# Minibinder design against a TACK group NIPSNAP domain-containing protein

A methionine projected from a helix of the target, a NIPSNAP domain-containing protein from the TACK group, forming a nonpolar patch beside an open strand edge. A 73-residue minibinder was modelled against this site. All structures and effects below were computed, and none was measured by experiment.

Target sequence: MTVFIVRTYVVKPDKLKEHNEWGKKLVALMKKQPRLFRGAKSMRVLSHKYGGKVGGFTAMWKFDSLADAEQWERGFVEVKESAELRAAFLSLIVPGSYSECIWEPVRTVNRKPKKPYTR

Starting binder: DEFPIVVFLPTDMSPEQLVEQFEEALEWVEESGGDVPVEFFFDDGDVFTFKDFNEDNFPEVLKLLSKLLKKKR

The predicted pose of the binder on its target:
Amino acid sequence: MTVFIVRTYVVKPDKLKEHNEWGKKLVALMKKQPRLFRGAKSMRVLSHKYGGKVGGFTAMWKFDSLADAEQWERGFVEVKESAELRAAFLSLIVPGSYSECIWEPVRTVNRKPKKPYTR
Amino acid sequence: DEFPIVVFLPTDMSPEQLVEQFEEALEWVEESGGDVPVEFFFDDGDVFTFKDFNEDNFPEVLKLLSKLLKKKR
């Protein structure tokens, strides 16, 4: 069953540039060591504009199963480069601002009509 | 400035799963106002980046990456 790891955090106001650089290092790690991300389907990062925390971000990671998500988290701390990246991340955020949830998709019983995929 | 939408393409992905991933990525780009790049990651570390992934180029990108996925099996 598909699951989402949803991580919400606040970046220290003077560390926003370092957070951007951290994101680039994460993408570089995906290129260098794709096995660390086995089982992950997609990810994106959103900044909070309204209704959230000032300077807050949410990262959404999609997985095929809870087991894949657990394997991903375990593998991330066992390899030196990814463990260092995680430690760097923790130094950039406001202590106590981090939260993590695991969500499941809500299945709908009513489907919208298919759009023709033509011009 | 903008963090890319990252999409992973494992080699055992079915054609139907590939289309679903592409449709989701397009939806996210449209929700983001069309300014967000999409990066497609293959299992071997190959990456294809599209700064302008949209409804108009969706069929060409899907055809290209489908062909590459078959070669990697």

Binder Val6 and Phe8 paired through their backbones with target Met43 and Lys41, while their side chains covered the patch's methionine, Met30. From the binder's first helix, Gln21, Glu24 and Glu31 made polar contacts with target Lys41, Lys62 and Arg44, respectively. In each round, a script mutated the best design so far, called the baseline.

## Round 1: p.Phe8Lys/p.Met13Glu/p.Phe41Trp

Judged against the baseline, this variant's predicted hold on the target was looser, and it was dropped. Binder Phe8 had nestled among target Met30, Phe37, Ala40, Lys41, Ser42 and Trp61. Binder Phe41 had rested on target Met30 and Lys31, while Met13 was peripheral. The variant could not be placed reliably. Putting a charge into a largely nonpolar pocket was a plausible cause, although the mutations were not separated.

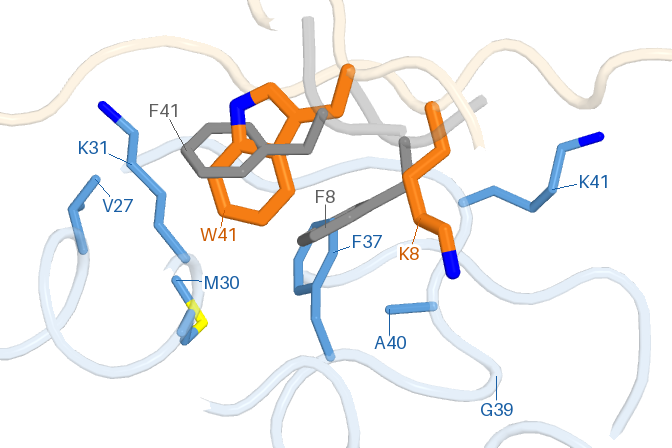
The p.Phe8Lys/p.Phe41Trp mutations near target Met30, Lys31 and Phe37, with old side chains gray, new ones orange and target residues blue. Here and below, any dashes link polar atoms that lie close in one sampled model; only those that persist from model to model count as bonds in the text.

## Round 2: p.Pro4Trp/p.Phe58Glu

In predicted binding, this pair made the binder inferior to the baseline and was discarded. Binder Pro4 had lain against target Val27, and binder Phe58 against target Tyr117. No trustworthy arrangement emerged afterward. Tryptophan may have disturbed a loop shaped by proline, or glutamate may have suited an aromatic position poorly.

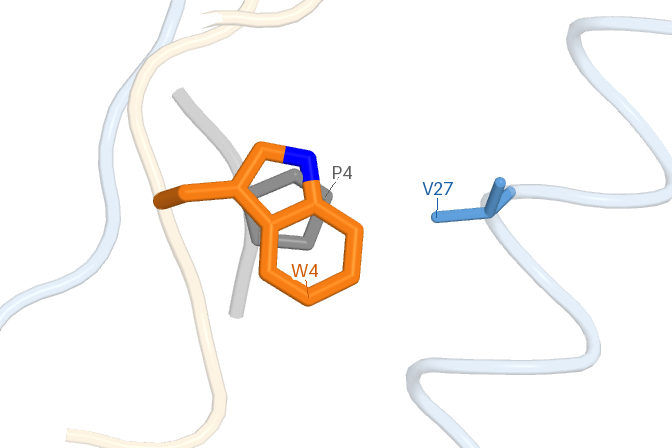
The p.Pro4Trp mutation beside target Val27.

## Round 3: p.Val7Ile/p.Val47Ser

When introduced into this binder, these mutations improved modelled binding, and both were carried forward. Binder Ile7, like the valine, only grazed target Lys41 and Ser42, and the smaller Ser47 gave up most of its position's contact with target Lys31.

The gains lay elsewhere: binder Glu39 formed a salt bridge with that lysine, and binder Phe3 shifted from target Met43 toward His19 and Trp22. Serine may have left room for the salt bridge, but neither mutation could be credited alone.

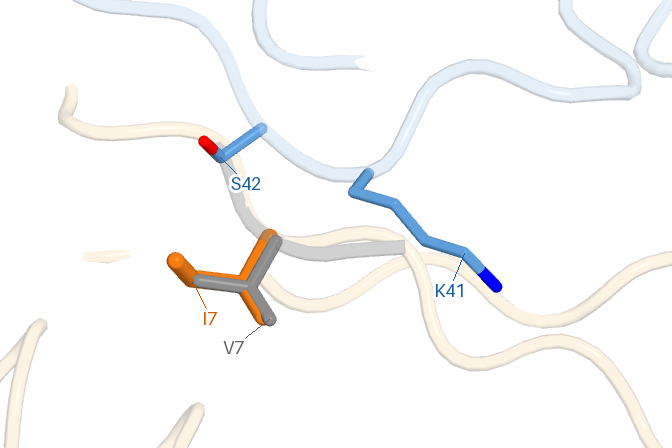
The p.Val7Ile mutation beside target Lys41 and Ser42.

## Round 4: p.Phe3Leu/p.Phe8Met/p.Glu30Trp

This variant's computed hold was looser than the baseline's, so it was set aside. Binder Leu3 retained target Gly23 and Val45 but lost His19 and Trp22. Binder Met8 kept its backbone hydrogen bond yet no longer reached target Met30, Phe37, Ser42 or Trp61. Binder position 30 had no lasting contact in either form. The losses suggested that hydrophobicity alone could not replace the broad aromatic rings.

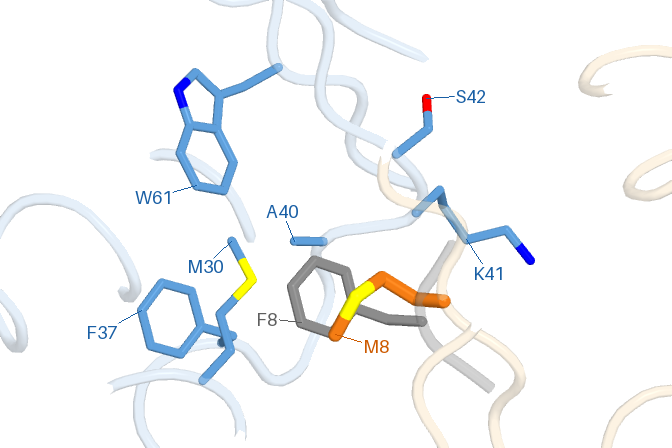
The p.Phe8Met mutation among target Met30, Phe37, Ala40, Lys41, Ser42 and Trp61.

## Round 5: p.Asp1Asn/p.Glu27Val/p.Phe42Leu

In expected binding, these mutations left the binder on par with the baseline, and they were not kept. Binder Asp1 had hydrogen-bonded to target Asn20, whereas Asn1 bonded to the backbone of target Val45 and touched Phe57. Binder positions 27 and 42 contributed little before or after. The terminus seemed to have exchanged one contact for others of similar value.

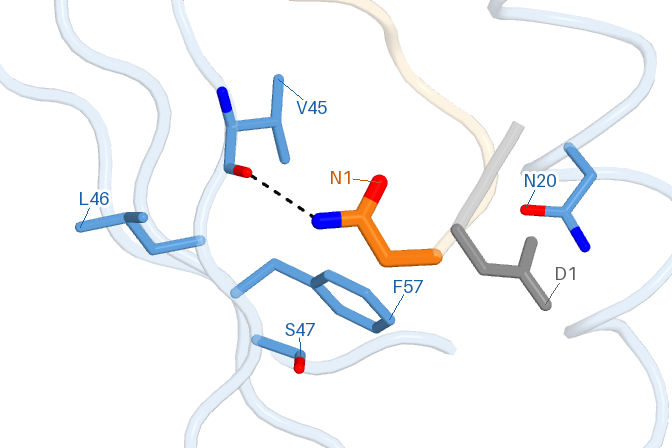
The p.Asp1Asn mutation near target Asn20, Val45 and Phe57.

## Round 6: p.Gly45Leu

Introducing p.Gly45Leu severely impaired predicted binding, and the baseline stood. Gly45, in the binder's third strand, had skimmed target Met30, Lys31 and Pro34. With leucine, the complex had no dependable geometry. There was probably too little room for a side chain, or the backbone needed a conformation that glycine adopts more easily.

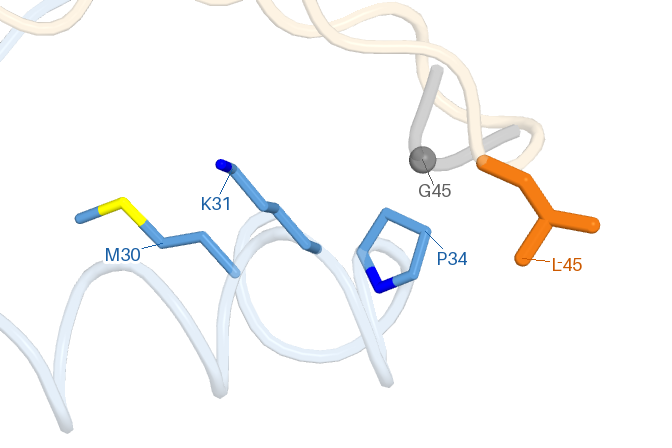
The p.Gly45Leu mutation beside target Met30, Lys31 and Pro34.

## Round 7: p.Ile5Thr/p.Glu23Asp/p.Phe41Lys

Against the baseline, this variant's modelled hold was far looser, and it was rejected. Binder Phe41 had covered target Val27, Met30 and Lys31, while binder Ile5 and Glu23 had little or no contact. The variant's placement was uncertain. Lysine may have been costly on a nonpolar patch next to another lysine, though threonine could also have weakened the binder's fold.

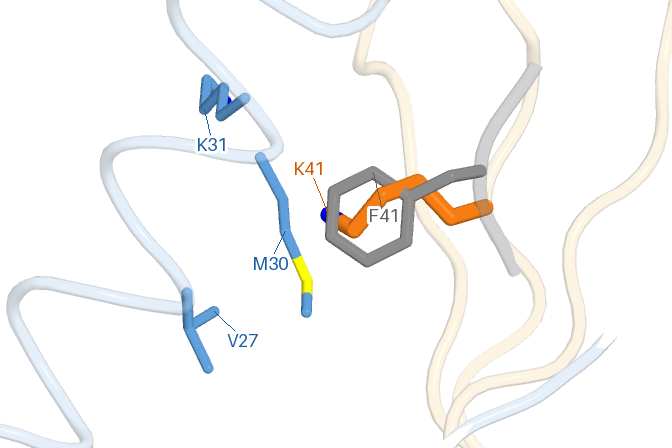
The p.Phe41Lys mutation facing target Val27, Met30 and Lys31.

## Round 8: p.Asp1Gly/p.Phe41Ile/p.Pro59Asp

In predicted binding, this combination was superior to the baseline and replaced it. Binder Ile41 kept only Met30 of the target residues that phenylalanine had covered, while binder Ser47 now leaned on target Lys31 and hydrogen-bonded to it. Binder Gly1 bonded to target Asn20 through its backbone, and binder Asp59 met target Thr118. A smaller hydrophobe at binder position 41 may have let the sheet settle closer, but its share of the gain was unresolved.

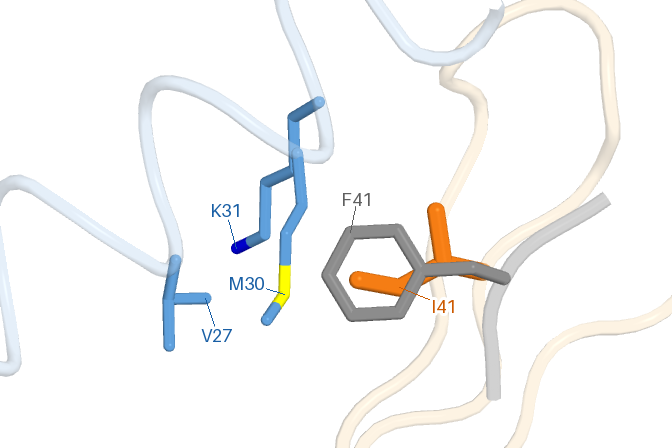
The p.Phe41Ile mutation facing target Val27, Met30 and Lys31.

## Round 9: p.Trp28Leu

On its own, p.Trp28Leu improved computed binding and joined the baseline. In the binder's first helix, Trp28 had spanned target Ser42 and Arg44, whereas leucine touched only the arginine. Binder Glu2 gained contact with target Asn20, and binder Ile41 with target Lys31, as the contacts of binder Gly1 and Asp59 lapsed. Removing the bulky indole plausibly let the surfaces fit together better.

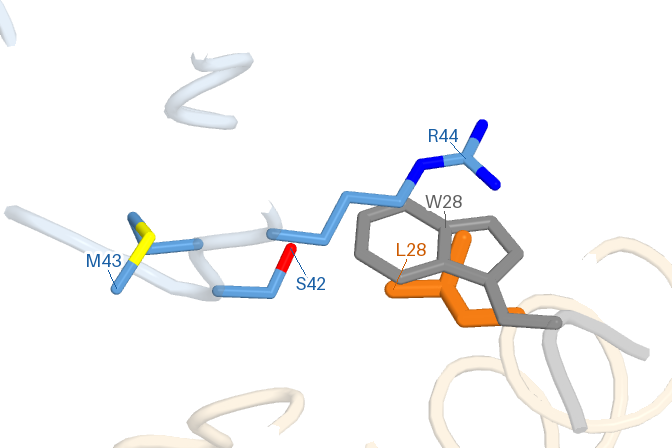
The p.Trp28Leu mutation beside target Ser42, Met43 and Arg44.

## Round 10: p.Gln21Met/p.Leu28Tyr/p.Glu39Gly

This variant was predicted to hold the target far more loosely than the baseline and was dropped. No reliable complex was obtained. Methionine could not reproduce binder Gln21's hydrogen bond to the target Lys41 backbone, and glycine could not replace binder Glu39 against target Val27 and Lys31. Tyrosine also returned a large ring beside target Arg44. Any of these could have contributed.

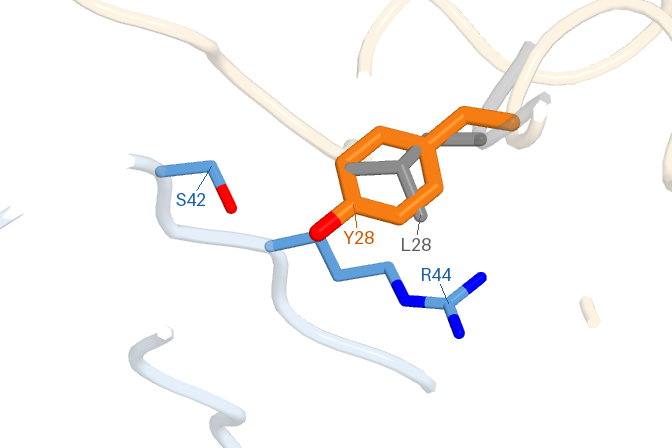
The p.Leu28Tyr mutation near target Ser42 and Arg44, with the variant laid onto the earlier design's pose.

## Round 11: p.Glu39Ile/p.Asp43Pro

In modelled binding, this pair made the binder inferior to the baseline and was not retained. Binder Ile39 lost glutamate's salt bridge to target Lys31 and scarcely reached Val27. Binder loop position 43 remained at the fringe of target Pro34. The missing charge pair offered a likely explanation, although proline might also have strained the loop.

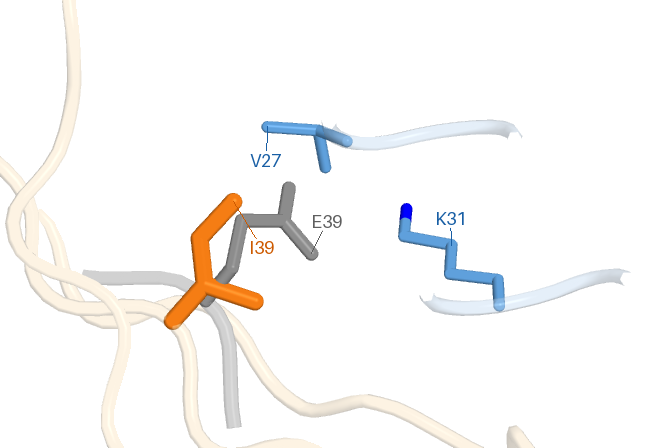
The p.Glu39Ile mutation near target Val27 and Lys31.

## Round 12: p.Glu2Ala

In this binder, p.Glu2Ala had no appreciable effect on predicted binding, and glutamate stayed. Both side chains rested against target Asn20, suggesting that this loop contact needed neither length nor charge.

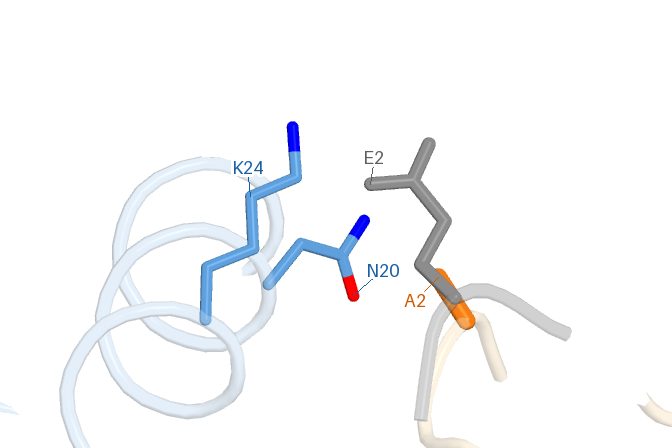
The p.Glu2Ala mutation near target Asn20 and Lys24.

## Round 13: p.Gln21Trp

Judged against the baseline, the p.Gln21Trp variant's expected hold was far looser, and it was discarded. Tryptophan lay against target Lys41 but lost glutamine's hydrogen bond to its backbone. The bond between binder Glu24 and target Ser42 also disappeared. This single mutation implied that ring packing was a poor substitute for a well-placed amide at the strand edge.

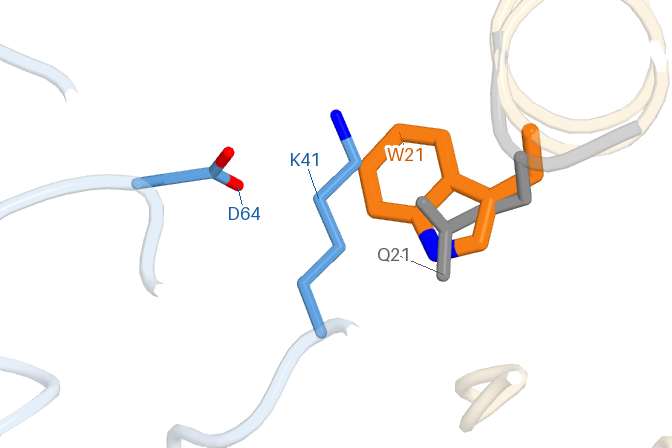
The p.Gln21Trp mutation near target Lys41 and Asp64.

## Round 14: p.Glu39Ile/p.Asp43Pro/p.Leu68Lys

In computed binding, this set left the binder inferior to the baseline, which remained in place. As in round 11, binder Ile39 lacked the salt bridge to target Lys31, and binder Ile41 lost that lysine too. Binder Pro4 also came away from target Val27. Binder position 68 made no persistent contact with either side chain, so its role was unclear.

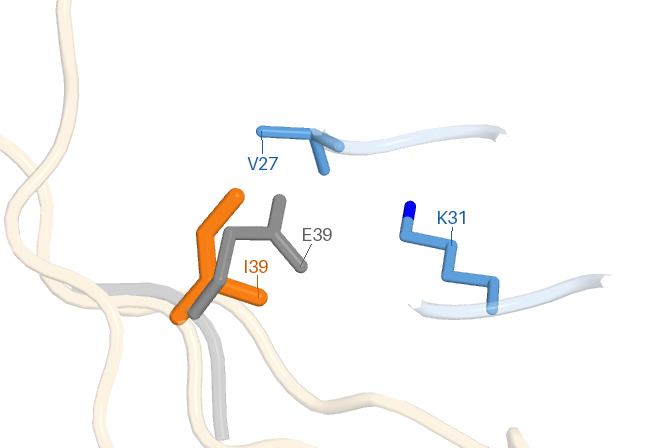
The p.Glu39Ile mutation beside target Val27 and Lys31.

## Round 15: p.Gln21Arg/p.Asp43Pro

Introduced together, these mutations greatly impaired predicted binding and were rejected. Binder Arg21 preserved the hydrogen bond to the target Lys41 backbone but brought a positive charge close to that lysine, and binder Glu24 lost its bond to target Ser42. Repulsion may have outweighed the retained bond. Binder Pro43 hardly met the target, though an indirect effect remained possible.

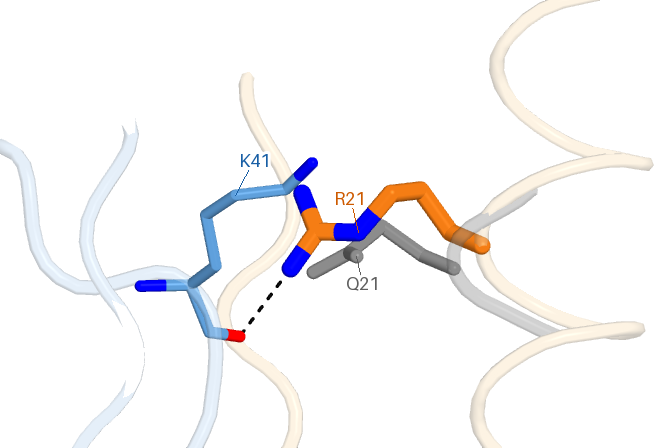
The p.Gln21Arg mutation beside target Lys41.

## Round 16: p.Phe3Ile/p.Thr11Ile/p.Asp43Pro

Compared with the baseline, this variant's modelled hold was much looser, and it was dropped. Binder Ile3, like leucine earlier, touched target Gly23 and Val45 but missed His19 and Trp22. Binder position 11 stayed off the interface and position 43 stayed marginal. The pattern again pointed to the value of the ring, with the proline as a confounder.

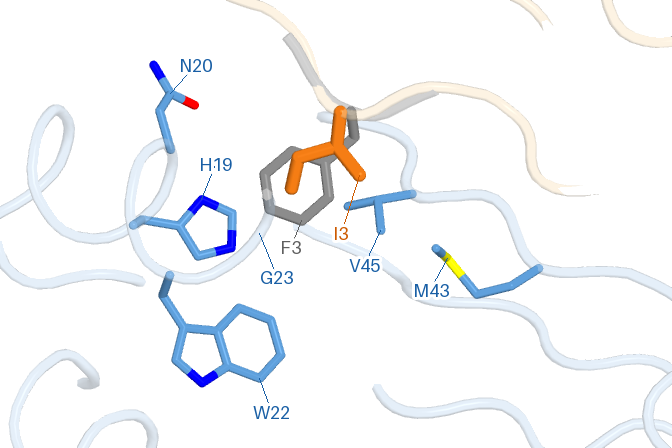
The p.Phe3Ile mutation among target His19, Trp22, Gly23 and Val45.

## Round 17: p.Leu26Phe

In predicted binding, p.Leu26Phe made the binder inferior to the baseline and was not kept. Binder Leu26 had only brushed target Arg119, and phenylalanine made no lasting contact, so local contacts explained little. Binder Glu24 lost its hydrogen bond to target Ser42 and its packing against Lys62, perhaps because the larger side chain shifted the binder's helix.

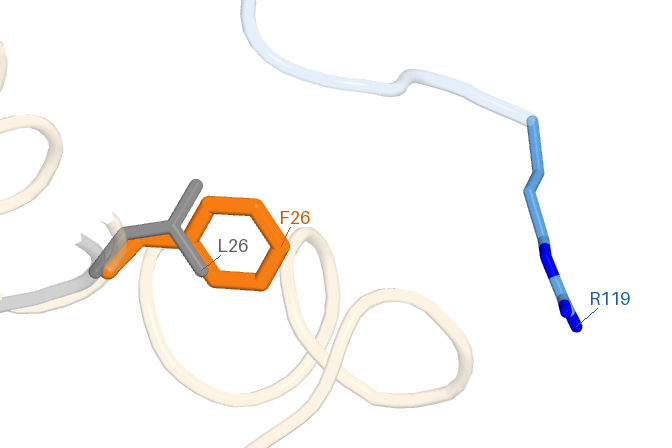
The p.Leu26Phe mutation near target Arg119.

## The best design

The best design came from round 9 and carried p.Asp1Gly/p.Val7Ile/p.Trp28Leu/p.Phe41Ile/p.Val47Ser/p.Pro59Asp. Its predicted binding was far better than that of the starting design, and its interface was modelled with confidence.

Final binder: GEFPIVIFLPTDMSPEQLVEQFEEALELVEESGGDVPVEFIFDDGDSFTFKDFNEDNFDEVLKLLSKLLKKKR

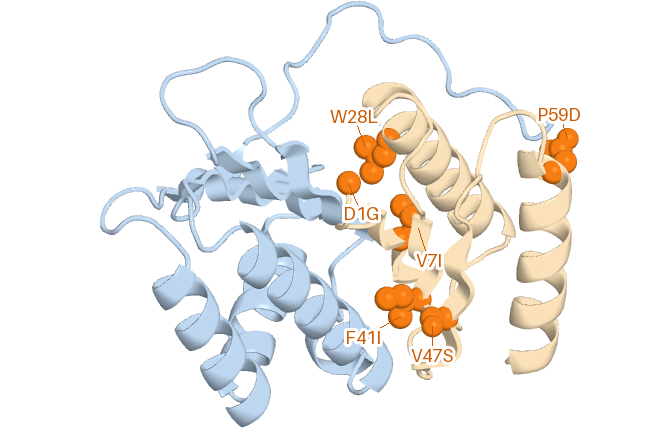
The whole final complex, with the target pale blue, the binder pale orange and side chains that differ from the start as orange spheres.

## What this target wanted from a binder

The predictions favored a binder strand paired with target Lys41 and Met43, with binder Val6 over target Met30 and binder Phe8 filling the adjoining pocket. They also favored an aromatic ring at binder position 3, reaching target His19 and Trp22. Moderate size suited other binder positions: leucine outperformed tryptophan at 28, while Ile41 and Ser47 each arrived in a beneficial combination.

Around this core, the preferred polar pairs were binder Gln21 with the target Lys41 backbone, and binder Glu24, Glu31 and Glu39 with target Lys62, Arg44 and Lys31, respectively. The binder's first two positions tolerated change.

Single mutations argued against added bulk at binder Gly45, Gln21 and Leu26. Less directly, combined mutations argued against positive charge at binder positions 8, 21 and 41, proline at 43, and removal of the acid at 39 or the rings at 3 and 8.